# Mutations in a minibinder against a Paenibacillus DUF4375 domain-containing protein

Target, a DUF4375 domain-containing protein from Paenibacillus: MLTKIKEEELMYDNIAWICIMPFILKIQGKSMETKFDLYWKLNDGQRGLYMFYSYHNHTKSIFEFFWFAFYFMSEVRSWIGLKNGMSFFNEPEIINIYEELETLIESKYKSVDGTWLKASPSDIEKDKELFVSVNKLYIRYNTQVPHTIKEMNSYIRNHKEEFIEFE

Starting binder: MYNYDLDELVKEARKIVEETGDDKEELRRRLRDKFKASGPSRAAQRFIFDYLDLADEDFEEVKRELD

All structures and binding outcomes described here were predicted by computation, and none was measured in an assay.

## Mutant 1: p.Tyr4Gln + p.Ala43Glu + p.Arg46Asp

In the starting binder, loop residue Tyr4 grazed target His58. On helix 3, Ala43 rested against target Tyr71, and Arg46 lay on target Trp67, near the similarly charged Lys118. The mutant was expected to hurt binding severely and was discarded. It could not be placed reliably on the target, perhaps because two new carboxylates faced aromatic rings.

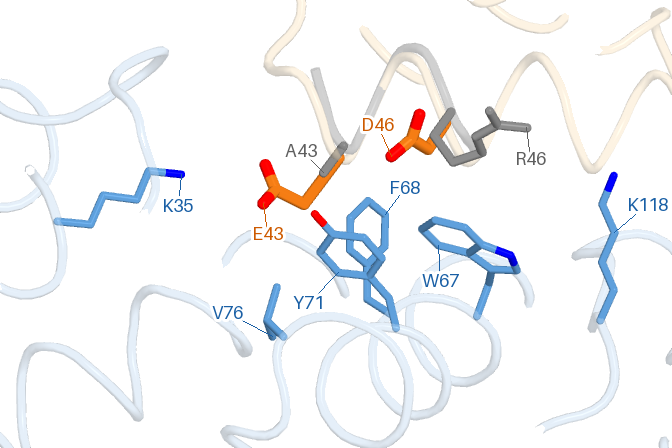
Binder p.Ala43Glu + p.Arg46Asp, overlaid on the earlier pose near target Trp67, Tyr71 and Lys118, with old side chains gray, new ones orange and target residues blue. Only one of the repeated predictions is pictured each time, with dashes for its possible hydrogen bonds; the discussion ignores those that don't recur across predictions.

## Mutant 2: p.Ser41Tyr + p.Arg46Lys + p.Lys63Arg

Binder Ser41, in a loop, and Lys63, on helix 4, had no stable target contacts, while Arg46 lay on target Trp67. Together the mutations were expected to help greatly, and this became the running best.

Tyr41 covered target Gln28 and Gly29, Lys46 packed against target Trp67 and Glu75, and Arg63 made no steady contact. Binder Arg42 gained a salt bridge to target Glu75, and binder Asp50 now packed against target Lys118. A wider interface and less repulsion from Lys118 may both have contributed.

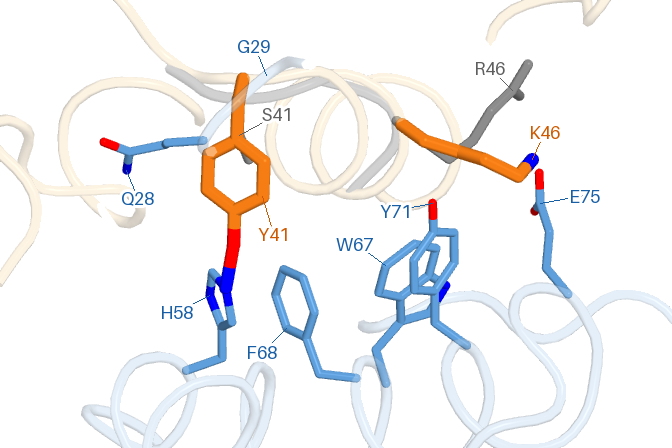
Binder p.Ser41Tyr + p.Arg46Lys with target Gln28, Gly29, Trp67 and Glu75.

## Mutant 3: p.Tyr4Ser + p.Phe47Met + p.Leu54Phe

Binder Phe47, on helix 3, sat among target Phe63, Glu64, Trp67, Phe68 and Pro121. Loop residues Tyr4 and Leu54 only brushed target His58 and Lys118, respectively. This combination was expected to hurt badly and was dropped. No dependable complex emerged, possibly because flexible methionine filled the aromatic pocket less well than a flat ring.

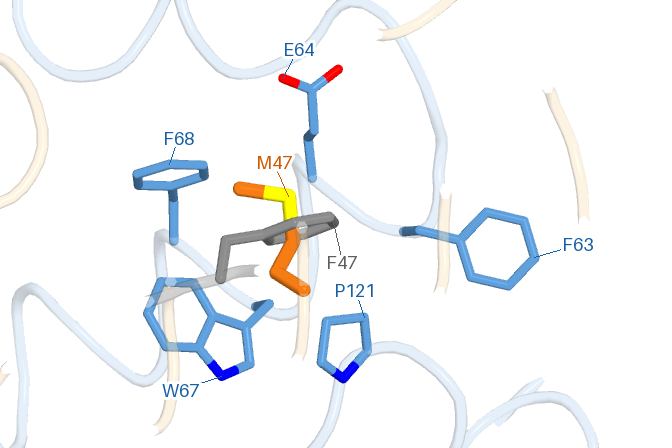
Binder p.Phe47Met among target Phe63, Trp67, Phe68 and Pro121.

## Mutant 4: p.Arg42Lys + p.Asp50Thr

Both sites on helix 3 formed salt bridges, Arg42 with target Glu75 and Asp50 with target Lys118. Asp50 also had a backbone hydrogen bond with target Ser120. Replacing them was expected to hurt substantially, so the running best stood.

Lys42 lost steady contact, although binder Lys46 took over the pairing with Glu75. Thr50 kept the hydrogen bond and packed against target Ser120 and Pro121, but this probably could not make up for the missing charge opposite Lys118.

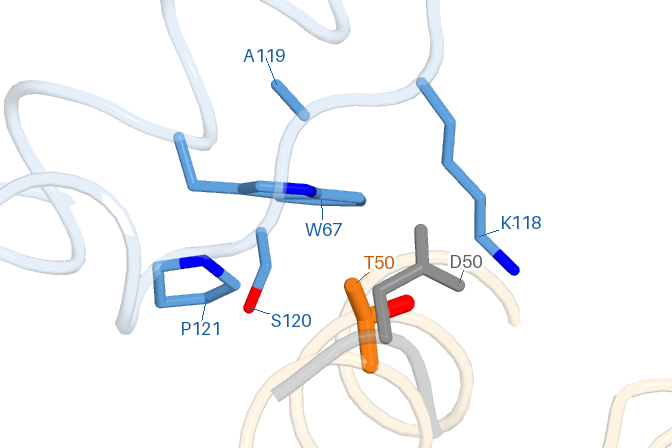
Binder p.Asp50Thr beside target Lys118, Ser120 and Pro121.

## Mutant 5: p.Asp50Gln + p.Asp67Asn

Binder Asp50 paired with target Lys118, whereas the terminal Asp67 had no lasting target contact. The pair was expected to hurt considerably and was not kept. Gln50 leaned on target Trp67 and retained the backbone hydrogen bond with target Ser120, while Asn67 remained free. As with threonine, a neutral residue at position 50 gave up the salt bridge, the likeliest cause.

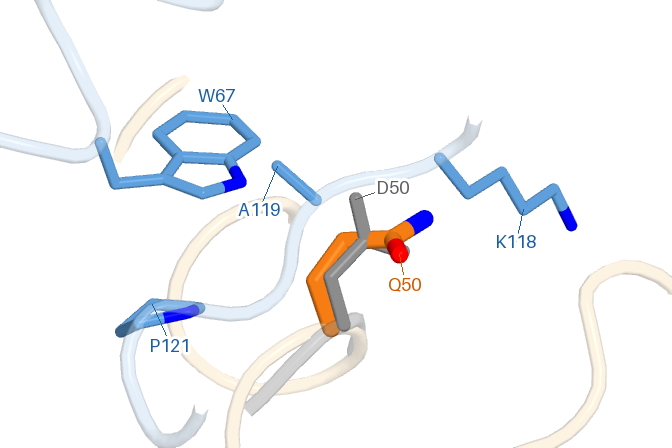
Binder p.Asp50Gln near target Trp67, Lys118 and Pro121.

## Mutant 6: p.Tyr2Phe + p.Lys46Phe + p.Phe47Leu

Binder loop residue Tyr2 lay against target Gln28, Asn57 and His58, hydrogen-bonding to the last. Lys46 touched target Trp67 and Glu75, and Phe47 filled the aromatic pocket. The mutant was expected to hurt heavily and was set aside. Its position on the target was uncertain, and the missing hydroxyl, lost charge and smaller pocket residue were all plausible causes.

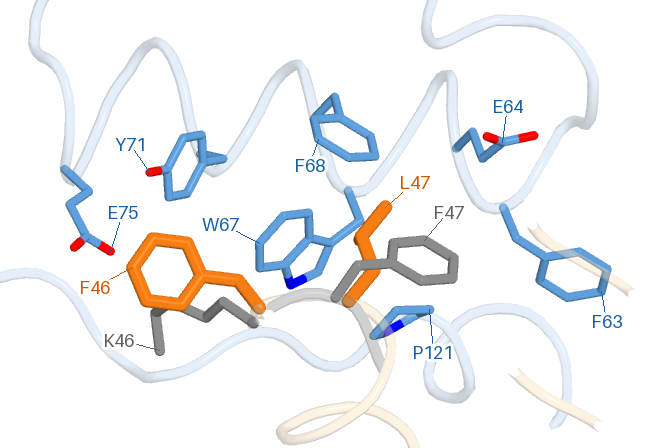
Binder p.Lys46Phe + p.Phe47Leu, overlaid on the earlier pose near target Trp67, Phe68 and Glu75.

## Mutant 7: p.Phe47Asn + p.Tyr51Met

One helical turn from the pocket residue Phe47, binder Tyr51 packed against target Phe63, Pro121, Ser122 and Glu125 and hydrogen-bonded to Glu125. Changing both was expected to hurt greatly, and neither mutation was retained. No credible binding arrangement was found, consistent with the removal of two rings from the main nonpolar contact.

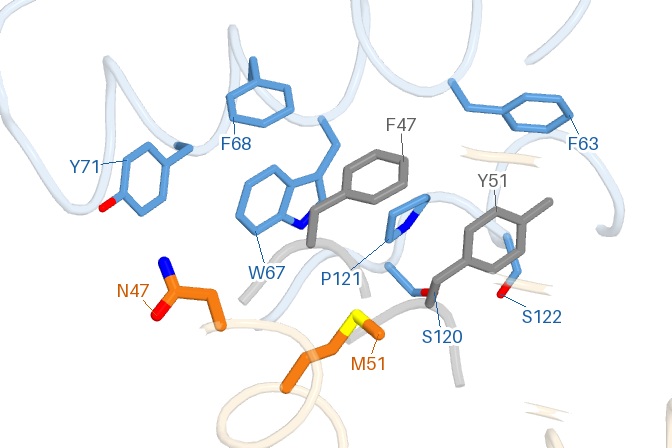
Binder p.Phe47Asn + p.Tyr51Met, overlaid on the earlier pose near target Phe63, Trp67 and Pro121.

## Mutant 8: p.Lys46Leu + p.Tyr51Val

Binder Lys46 spanned target Trp67 and Glu75, and Tyr51 reached from target Phe63 to Glu125. These substitutions were expected to hurt severely and were rejected. The complex could not be modelled with confidence. Leucine offered Glu75 no countercharge, and valine was probably too short to replace the tyrosine's packing, besides lacking its hydroxyl.

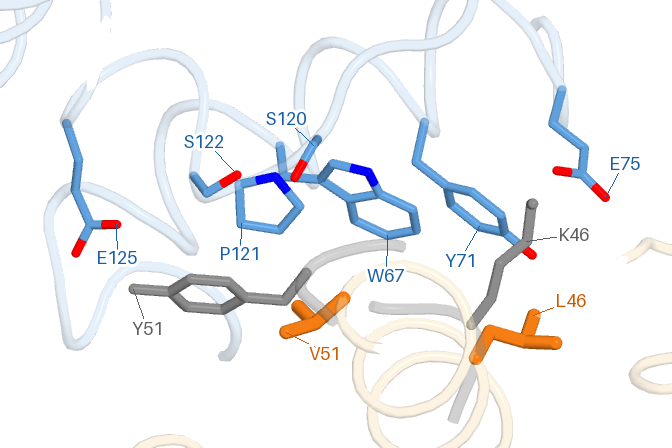
Binder p.Lys46Leu + p.Tyr51Val, overlaid on the earlier pose near target Trp67, Glu75, Pro121 and Glu125.

## Mutant 9: p.Phe47Arg + p.Asp67Asn

Binder Phe47 contacted the pocket's aromatic rings and target Glu64, while binder Asp67 had no steady partner. The running best stayed in place, as this mutant was expected to hurt markedly. It had no reliable placement. Although arginine might have paired with Glu64, burying its charge among nonpolar residues probably cost more.

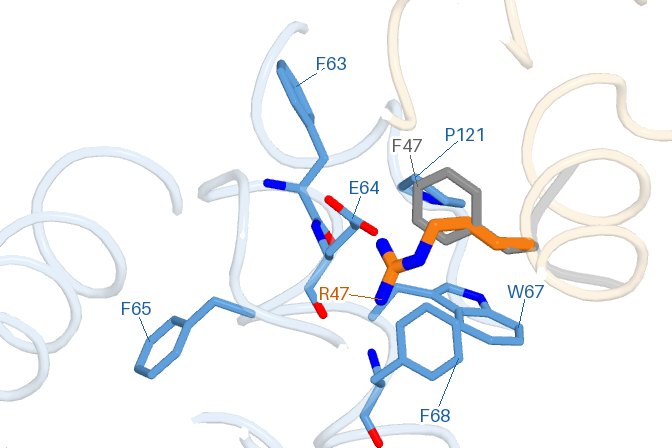
Binder p.Phe47Arg, overlaid on the earlier pose among target Phe63, Glu64, Trp67 and Phe68.

## Mutant 10: p.Leu6Ile + p.Ala43Gln + p.Phe47Tyr

Leu6, on binder helix 1, packed against target Glu64 and Phe68. Ala43 met target Tyr71, and Phe47 occupied the pocket. The three mutations were expected to hurt badly and were not adopted. Without a trustworthy complex the cause stayed open, since differently branched isoleucine, longer glutamine or the added hydroxyl could each have disturbed a close fit.

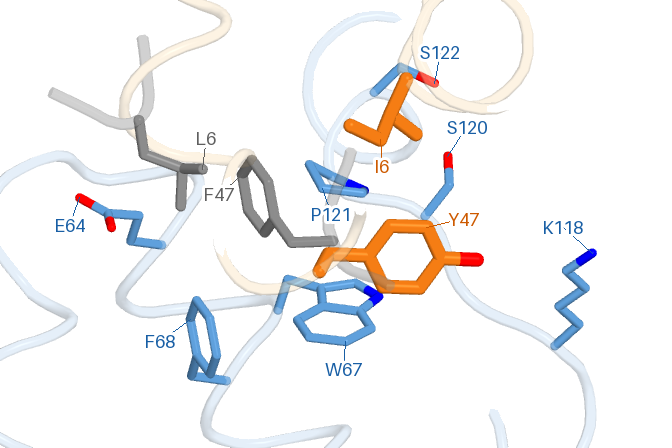
Binder p.Leu6Ile + p.Phe47Tyr with target Glu64, Trp67 and Phe68.

## Mutant 11: p.Asp5Glu + p.Ala44Ile

Binder loop residue Asp5 had no steady contact in the running best, and Ala44, on helix 3, lightly touched target Phe68. The pair was expected to hurt and was left out. Glu5 found no partner, while Ile44 and binder Ala43 both packed against Phe68. These added contacts did not explain the decline.

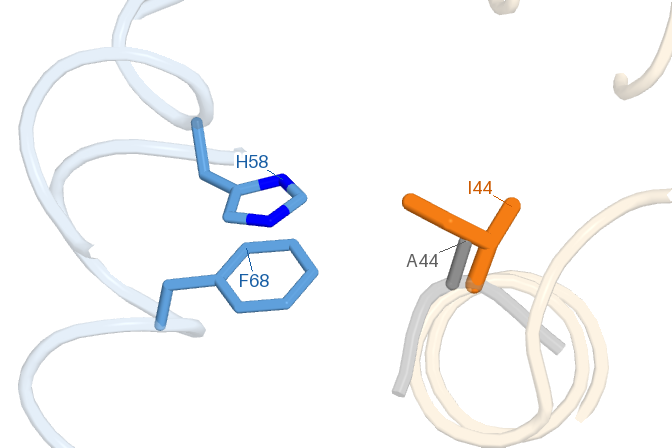
Binder p.Ala44Ile near target His58 and Phe68.

## Mutant 12: p.Arg42Pro + p.Phe47His + p.Leu54His

Binder Arg42 formed a salt bridge with target Glu75, Phe47 filled the pocket, and Leu54 skimmed target Lys118. This mutant was expected to hurt substantially and went no further. No convincing complex was obtained. Proline removed the charge and may have distorted helix 3, while histidine offered the pocket a smaller, more polar ring.

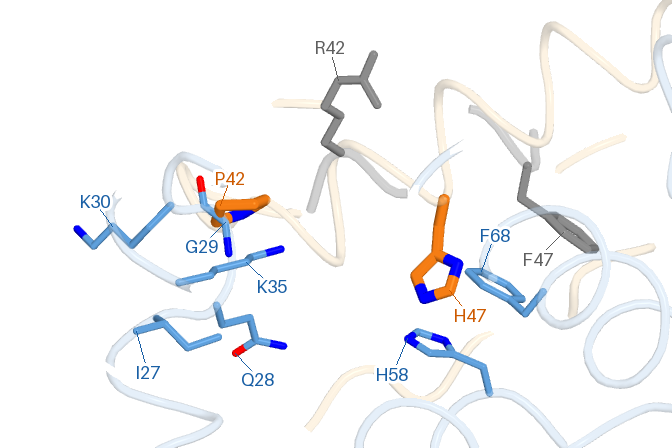
Binder p.Arg42Pro + p.Phe47His, overlaid on the earlier pose with target Gln28, Gly29, His58 and Phe68.

## Mutant 13: p.Tyr41Ser + p.Arg42Ser + p.Lys46Phe

Binder Tyr41 covered target Gln28 and Gly29, Arg42 paired with target Glu75, and Lys46 lay along target Trp67 and Glu75. The set was expected to hurt greatly and was discarded. Its placement was unresolved, plausibly because the loop contact and both positive charges beside Glu75 were removed at once.

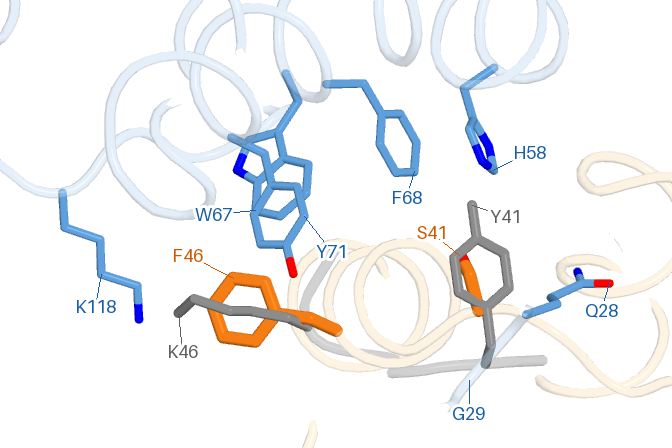
Binder p.Tyr41Ser + p.Lys46Phe with target Gln28, Gly29, Trp67 and Tyr71.

## Mutant 14: p.Pro40Ile + p.Phe47Tyr + p.Asp67Asn

Binder Pro40 and Asp67, both outside the helices, lacked stable target contacts, while Phe47 sat in the pocket. The combination was expected to help and became the running best.

Tyr47 kept the contacts with target Phe63, Glu64, Trp67, Phe68 and Pro121, and neither Ile40 nor Asn67 engaged the target, so the contacts did not explain the gain. Tyr47 and Asn67 were evidently tolerated here, which pointed to their accompanying mutations as the likelier problems in mutants 5, 9 and 10.

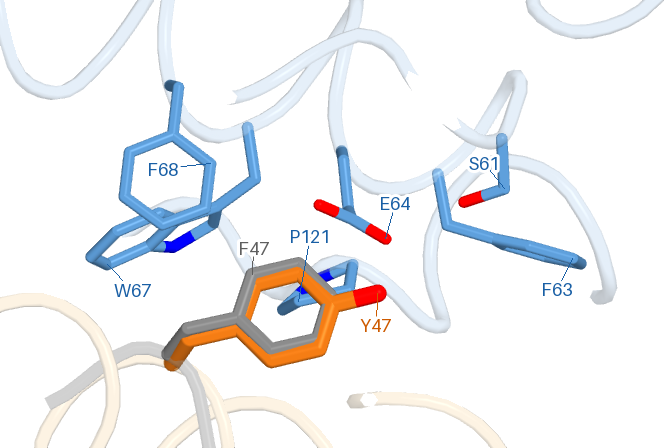
Binder p.Phe47Tyr among target Phe63, Glu64, Trp67, Phe68 and Pro121.

## Mutant 15: p.Leu9Ile + p.Lys34Leu

Neither Leu9, on binder helix 1, nor Lys34, on helix 2, touched the target consistently. Their replacement was expected to help, and both mutations entered the running best. The new residues also made no steady target contact, and binder Met1 lost its packing against target Trp17. An effect on the binder's own fold was possible, but the interface offered no explanation.

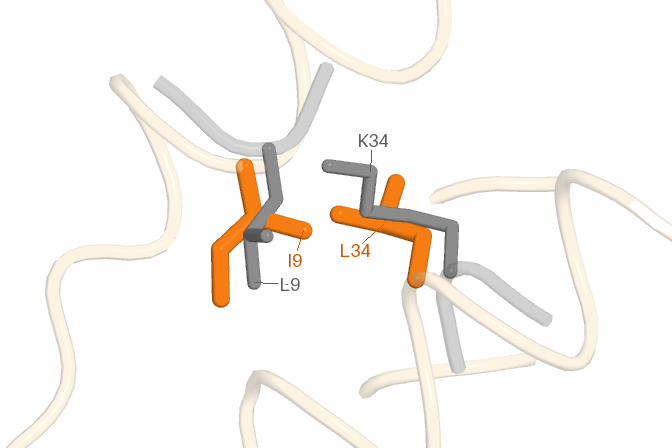
Binder p.Leu9Ile + p.Lys34Leu, with no target residue close enough to be drawn.

## Mutant 16: p.Tyr41Ser + p.Arg42Ser + p.Lys46Phe

The mutations of mutant 13 were applied to the updated running best. Binder Tyr41 still covered target Gln28 and Gly29, while Arg42 and Lys46 now contacted target Tyr71 as well as their earlier partners, Arg42 through a hydrogen bond. Again the set was expected to hurt severely and was dropped. No reliable complex formed, suggesting that the intervening changes had not made these contacts collectively dispensable.

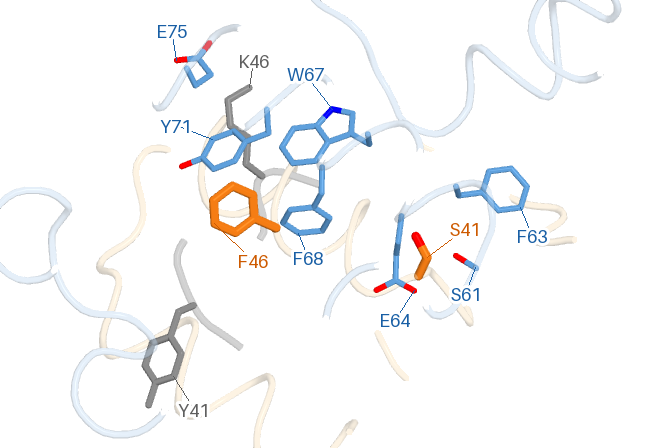
Binder p.Tyr41Ser + p.Lys46Phe with target Trp67, Tyr71 and Glu75.

## Mutant 17: p.Tyr47Lys + p.Asp56Asn

Binder Tyr47 filled the pocket, and Asp56, on helix 4, formed a salt bridge with target Lys118. The pair was expected to hurt heavily, leaving the running best unchanged. The binder could not be positioned confidently. Lysine, like arginine, probably suited the nonpolar pocket poorly, and asparagine removed a countercharge for Lys118.

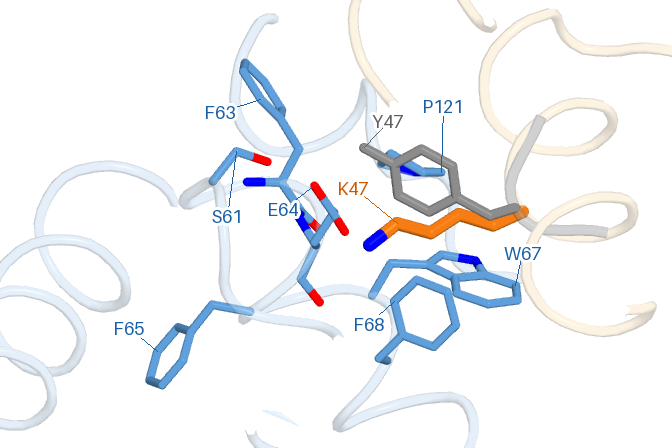
Binder p.Tyr47Lys, overlaid on the earlier pose among target Phe63, Glu64, Trp67 and Phe68.

## The final design and the target's preferences

The best design overall was mutant 15, which also carried the mutations of mutants 2 and 14. It had a confidently modelled interface and was expected to bind far better than the starting binder.

Final binder: MYNYDLDEIVKEARKIVEETGDDKEELRRRLRDLFKASGIYRAAQKYIFDYLDLADEDFEEVRRELN

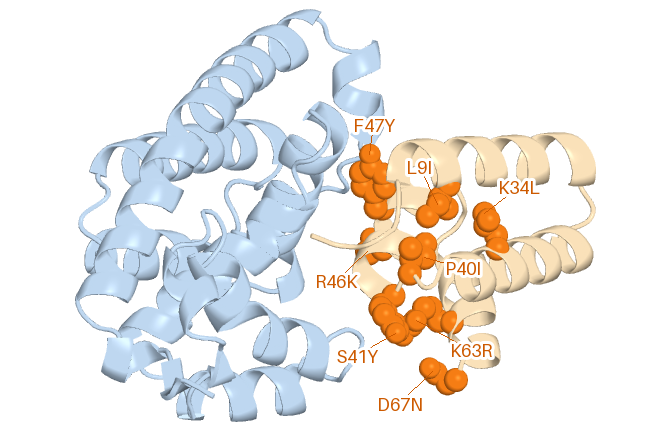
The final complex, with the target pale blue, the binder pale orange and side chains that differ from the start as orange spheres.

The predictions favored an interface built on binder helix 3, although mutations always came in groups and individual roles were inferred. Position 47 suited phenylalanine or tyrosine in the pocket of target Phe63, Glu64, Trp67, Phe68 and Pro121. Binder Tyr51 extended this packing and hydrogen-bonded to target Glu125. Nearer the edges, the favored design had Tyr2 against target His58, Leu6 against target Phe68, Tyr41 over target Gln28 and Gly29, and a small Ala43 against target Tyr71.

Complementary charges flanked the pocket, with binder Arg42 and Lys46 facing target Glu75, and binder Asp50 and Asp56 facing target Lys118. The predictions disfavored mutants that neutralized these charges, enlarged Ala43 or Ala44, removed the ring of Tyr51, or placed an aliphatic, small polar or charged side chain at position 47.